Researcher: Which surface does the binder cover? The target is a DUF721 domain-containing protein from unclassified Euryarchaeota, and the binder is a 63-residue minibinder.

Target: MTARAGHACRSELETAVCAEMGRQGVDHEHRSLRFRVQDEHGGISRYEPAIVARRGSILFVVEPLPSLQAAAVERLSRFLEQHSPEIVHVVVTQDATRNRVPQQAYDEIYAASEIETLTTRIRDQDPGGIVAPFLKPRPRDAKRPRDTTK

Starting binder: SNEIVFVRGDYRIRFAYEPDFGDVWFLEIRRLSSGKAIQVELPADEESLRRLLRLVDTLLASQ

Modeller: It covers an exposed strand edge and neighbouring loops. The binder's fourth strand pairs with the target's backbone at R34 and R36, near target L33, F35 and R46. Other contacts reach the target's loop around S84 to E86, and the binder's helix meets target R54 and S57. All structures and binding outcomes here are computed, and none is measured.

Researcher: Say whether F15L with Q39K raises predicted binding.

Modeller: It doesn't; binding is flat, so the start remains the running best. Position 15, on the second strand, has no lasting contact either way. On the fourth strand, K39 keeps the backbone pairing with target R36 and adds a hydrogen bond to target H83, but contacts with target P85 and E81 disappear elsewhere.

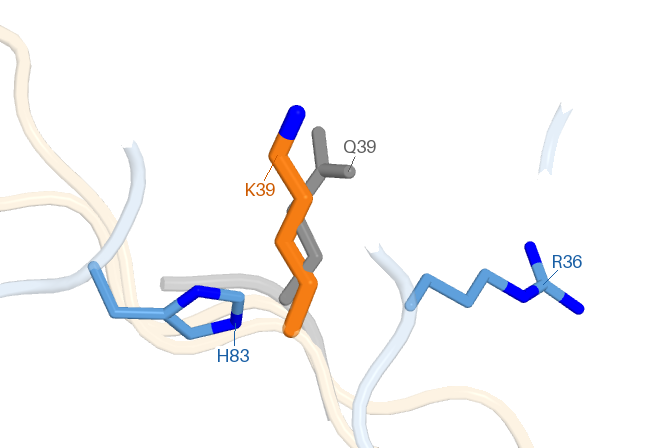
Q39K beside target R36 and H83, with the old side chain gray, the new one orange and target residues blue. The close-ups each come from a single predicted structure, whose polar contacts are dashed; the text goes by what most predictions agree on, which may be fewer bonds.

Researcher: True or false: L42V is predicted to bind less tightly than the running best.

Modeller: True, so it is dropped. Binder L42, on the fourth strand, rests against target L33, and the shorter valine apparently cannot reach. Binder R51 also loses touch with that leucine.

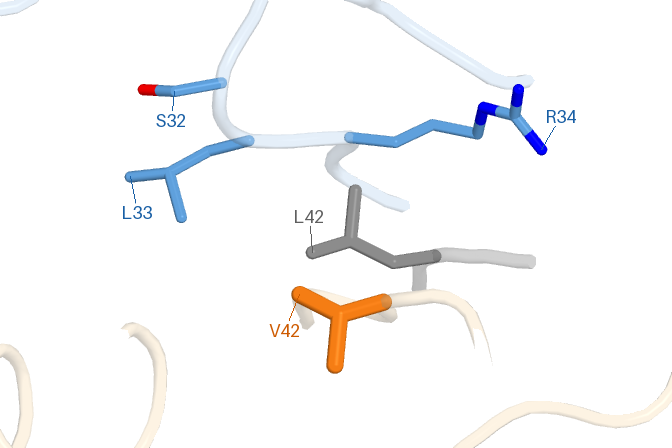
L42V near target S32, L33 and R34.

Researcher: Are F26Y, Q39K, V40A and E41D together bad news for predicted binding?

Modeller: No, good news, and this becomes the running best. Binder Y26, on the third strand, lies against target R36 as phenylalanine did. K39 again bonds to target H83, while A40 keeps target F35 but loses L33. D41 retains salt bridges to target R34, R36 and R46 and adds a backbone hydrogen bond to R34. Either acid suits this arginine cluster, and no single mutation can be credited.

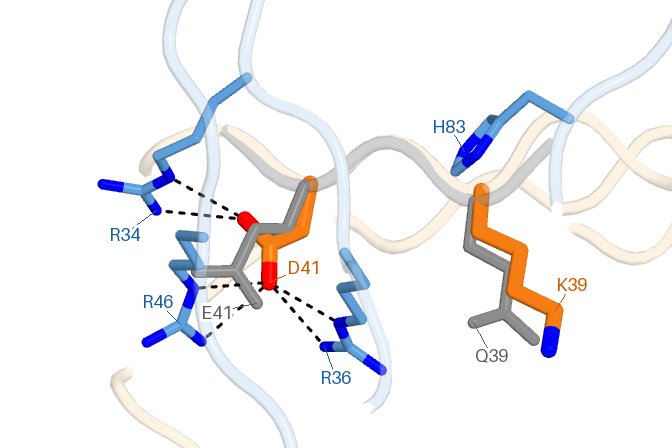
E41D and Q39K with target R34, R36, R46 and H83.

Researcher: Do Y26D, A37L, A40Y and L59A raise predicted binding?

Modeller: They lower it sharply, leaving no reliable pose, and are discarded. Previously, binder Y26 met target R36, A37 paired with the backbone of S84, A40 touched F35, and helix residue L59 touched E86. Larger side chains at 37 and 40 may crowd the pairing strand, though the cause isn't isolated.

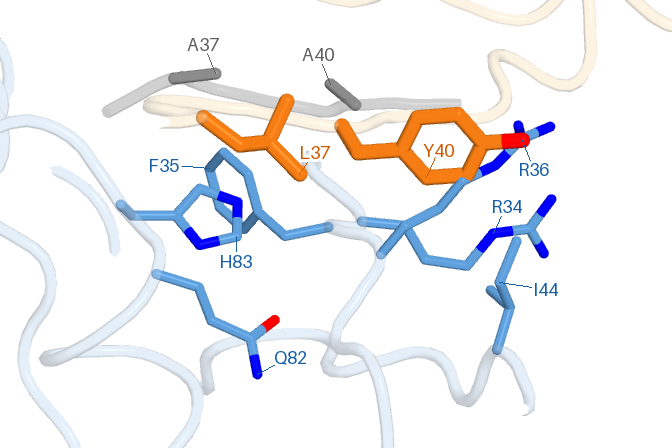
A40Y and A37L near target F35, R36 and H83.

Researcher: True or false: Y26E, D41W, L42S and S62K weaken modelled binding.

Modeller: True, severely; no dependable complex emerges, and none is kept. The set removes the binder's ring against target R36, its acid among the three arginines and its leucine against L33. Those losses probably matter more than binder S62, which only grazed target S57.

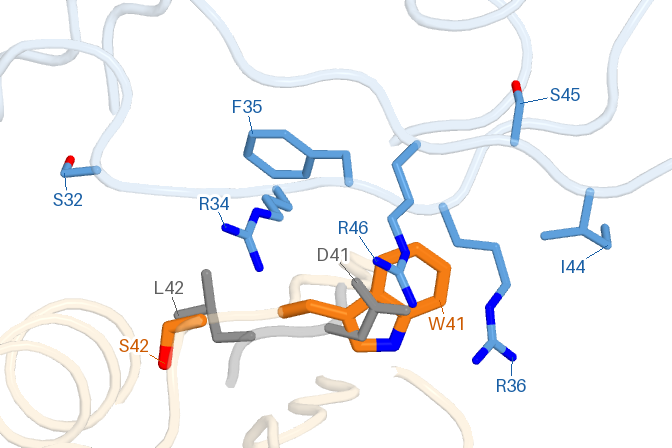
D41W and L42S near target R34, R36 and R46.

Researcher: Are R31H, K36M, A37T and I38Q bad news in the prediction?

Modeller: Yes, very bad, with no trustworthy pose, so the running best stands. Binder R31 formed a salt bridge with target E86, K36 and A37 lay along the target's E81 to S84 stretch, and I38 nestled among F35, H83, S84 and I87. Polar glutamine may suit that partly oily site poorly, but it is only one suspect.

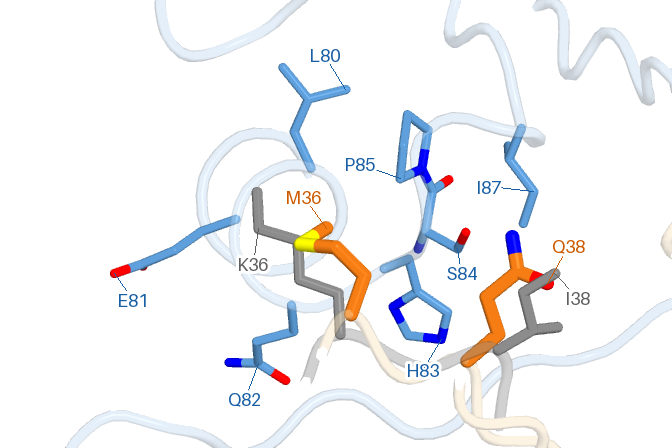
I38Q and K36M near target E81, H83, S84 and I87.

Researcher: Say whether F21E with L59V raises predicted binding.

Modeller: It does, giving a new running best with a shifted pose. Binder loop residue F21 lay against target R36 and I44 and made a backbone hydrogen bond to R46. Glutamate trades these for a salt bridge with R46, while binder V59 still touches target E86. Charge pairing is a plausible explanation, although neither mutation appears alone.

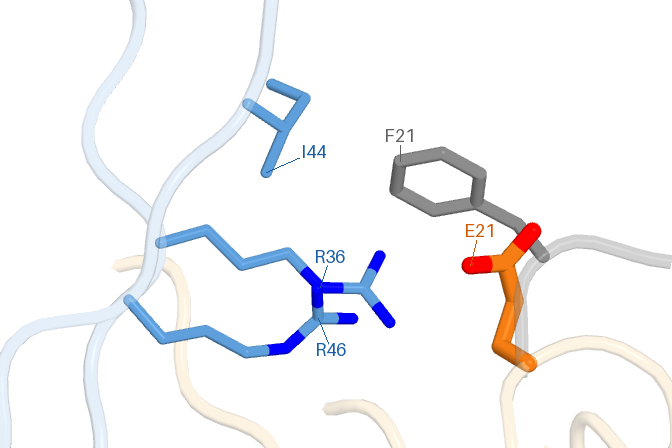
F21E with target R36, I44 and R46.

Researcher: True or false: Y26K is expected to bind less tightly than the running best.

Modeller: True, far less tightly, so tyrosine stays. Its ring lay against target R36, whereas lysine brings a positive charge next to that arginine. Salt bridges from binder E18, E21 and R31 vanish too, suggesting that repulsion and the missing ring unsettle the wider interface.

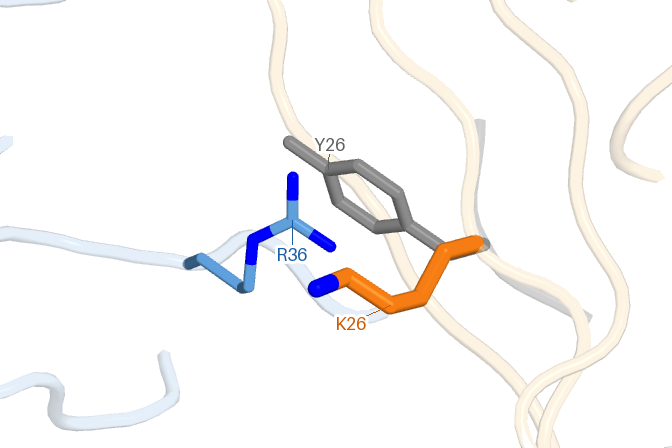
Y26K beside target R36.

Researcher: Are K36I, D41A, E47D and V59G bad news for modelled binding?

Modeller: Yes, much worse; the binder has no credible placement, and the set is dropped. Binder K36 had bonded to the backbone of target E81, V59 touched E86, and E47 had no stable partner. Alanine cannot make D41's salt bridges to the target's arginines, and glycine may loosen the helix. Either could contribute.

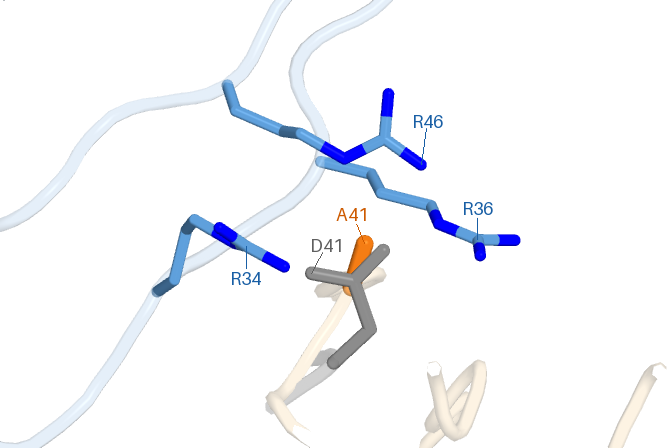
D41A with target R34, R36 and R46.

Researcher: Do Y26E, K39N, D41E and V59N raise predicted binding?

Modeller: They lower it greatly, with no convincing pose, and are set aside. Binder positions 39 and 41 paired with the target's strand, and glutamate at 41 already did so in the starting design. Suspicion falls more on losing the ring against target R36 or the hydrophobic valine beside E86, but remains unconfirmed.

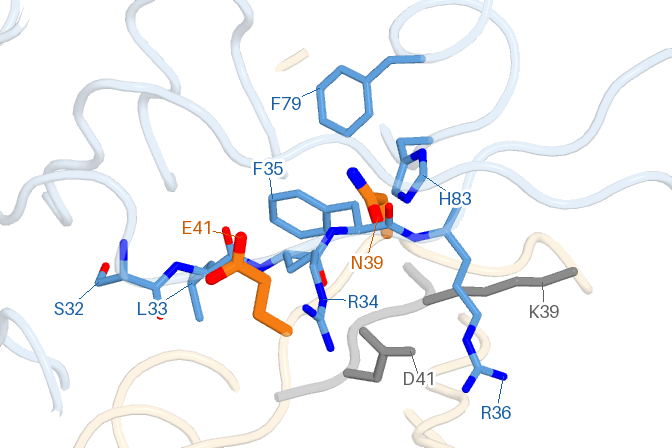
D41E and K39N near target R34, R36 and H83.

Researcher: True or false: S48G weakens predicted binding.

Modeller: False; it binds more tightly and becomes the running best. Neither residue at this helix position holds a target contact. The pose shifts, bringing binder R54 against target R54 and binder L55 against target L33. The benefit seems indirect, and the contacts don't explain why glycine causes it.

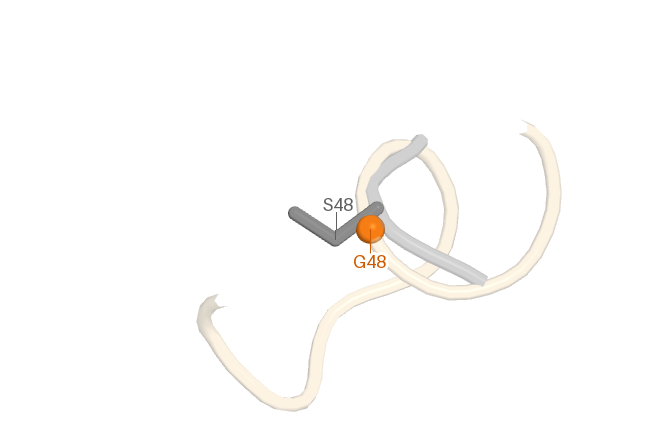
S48G, with no target residue close enough to draw.

Researcher: Is R51M bad news for predicted binding?

Modeller: Yes, so arginine stays. This helix residue lay against target S32. Methionine meets target F134 instead, and in the shifted pose binder R54 also reaches F134 and A132. The extra contacts bring no gain, perhaps because a polar side chain seats the helix better near target E29 and S32.

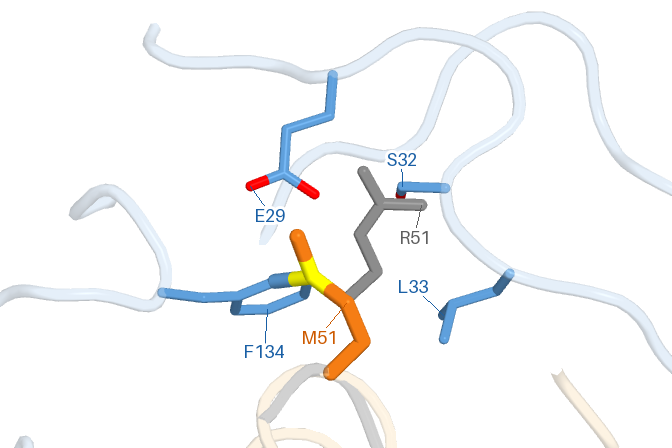
R51M with target E29, S32, L33 and F134.

Researcher: Say whether N2D with D45T raises modelled binding.

Modeller: It doesn't; binding is about level, and the running best is unchanged. Both are binder loop positions with no persistent target contact before or after, which fits their lack of effect.

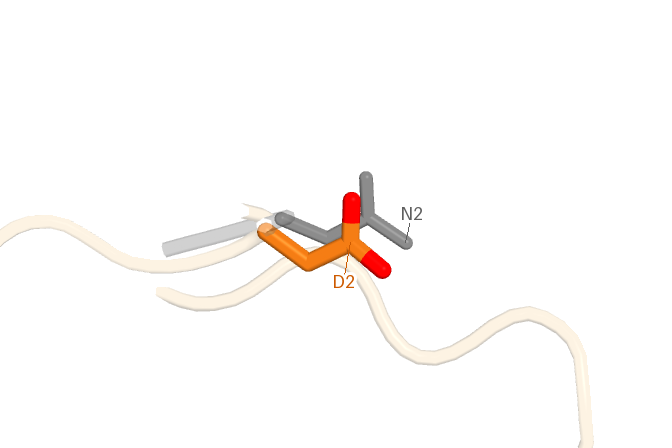
N2D, with no target residue within drawing range.

Researcher: True or false: K36E with A40W is predicted to bind less tightly.

Modeller: True, by a wide margin, with no reliable pose, so both are dropped. Binder K36 bonded to the backbone of target E81 and touched S84. Glutamate cannot donate that side-chain hydrogen bond, and tryptophan may be too large where A40 met target F35. Their effects can't be separated.

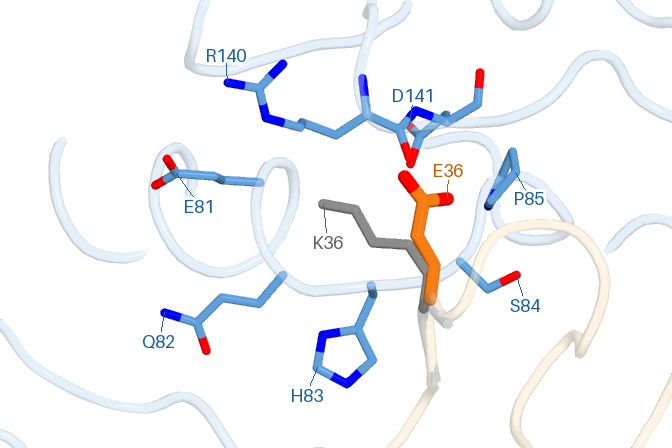
K36E near target E81, H83 and S84.

Researcher: Is R31Y bad news in the prediction?

Modeller: Yes, and it isn't kept. On the binder's third strand, arginine formed a salt bridge with target E86, whereas tyrosine only brushes P85. Binder K36 also loses its bond to target E81. This position appears to need a positive charge.

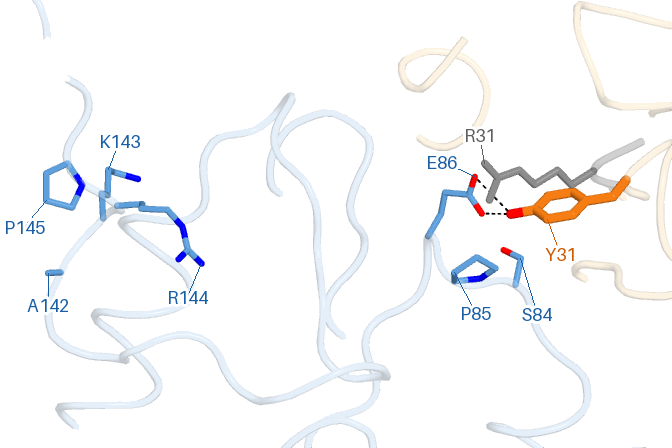
R31Y near target P85 and E86.

Researcher: Do Y26F and I38F raise predicted binding?

Modeller: They lower it greatly and are rejected. Binder F26 still meets target R36, and F38 has the same neighbours as isoleucine. But the pose moves, binder Y11 stops lying against target E86, and K36 loses its bond to target E81. Since the start had F26, bulk at 38 is the likelier cause, though not isolated.

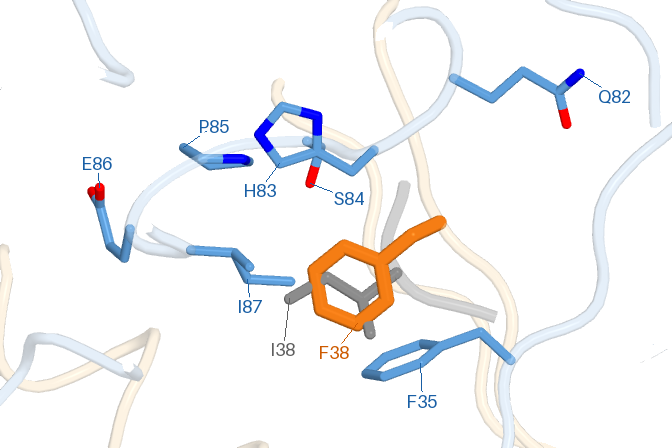
I38F among target F35, H83, S84 and I87.

Researcher: True or false: R31K, A37H, K39Y and R51Q weaken expected binding.

Modeller: False; binding is roughly equal, so the running best holds. Binder K31 preserves the salt bridge to target E86, and H37 turns a glancing contact into backbone pairing with S84. Y39 keeps its backbone bonds and adds side-chain contact with target H83, R144 and P145. Q51 exchanges target S32 for a hydrogen bond to E29. The pose shifts and the bond to target E81 is lost, so gains and losses may cancel.

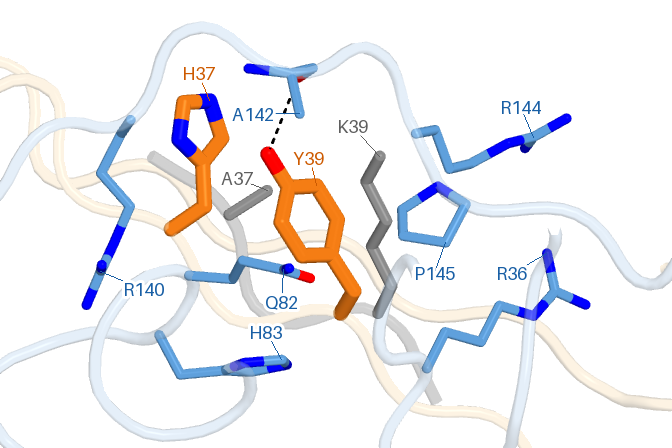
K39Y and A37H near target R36, H83, R144 and P145.

Researcher: Are I38V and R54L bad news for predicted binding?

Modeller: Yes, and neither is kept. Binder V38 retains target F35, H83 and I87 but misses S84. Binder R54 had a salt bridge to target E29, despite lying against the like-charged target R54; leucine meets F134 instead. As the pose shifts, the helix loses contacts with target L33 and S57. Either mutation could be responsible.

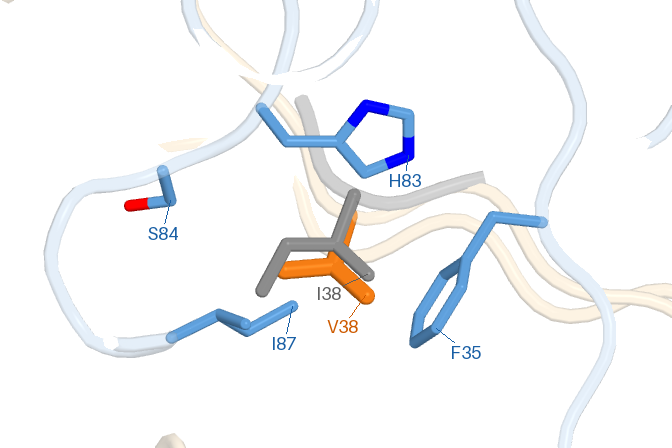
I38V among target F35, H83, S84 and I87.

Researcher: Which design is best overall?

Modeller: The one carrying F21E, F26Y, Q39K, V40A, E41D, S48G and L59V. It is predicted to bind far better than the start, with a confidently modelled interface.

Final binder: SNEIVFVRGDYRIRFAYEPDEGDVWYLEIRRLSSGKAIKADLPADEEGLRRLLRLVDTVLASQ

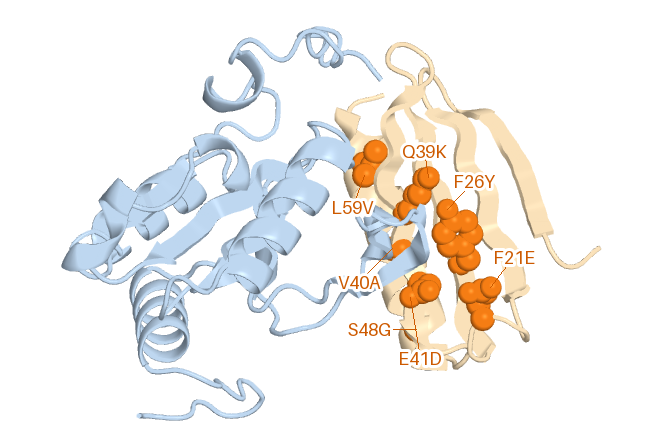
The whole final complex, with the target pale blue, the binder pale orange and side chains that differ from the start as orange spheres.

Researcher: What does this target want from a binder?

Modeller: The predictions favor a strand whose positions 39 and 41 pair with the backbone of target R36 and R34. Acids at binder 18, 21 and 41 complement the target's arginines, an aromatic ring at 26 covers target R36, and a positive charge at 31 meets target E86. They also favor isoleucine at 38 and a small residue at 40 against target F35, leucine at 42 against target L33, polar residues at 51 and 54, and glycine at 48, which seems to act indirectly.

Lysine at 26, tyrosine at 31, valine at 42 and methionine at 51 each weaken predicted binding alone. Large aromatics at 38 or 40 and loss of the acid at 41 also look best avoided, though that evidence comes only from combined mutations.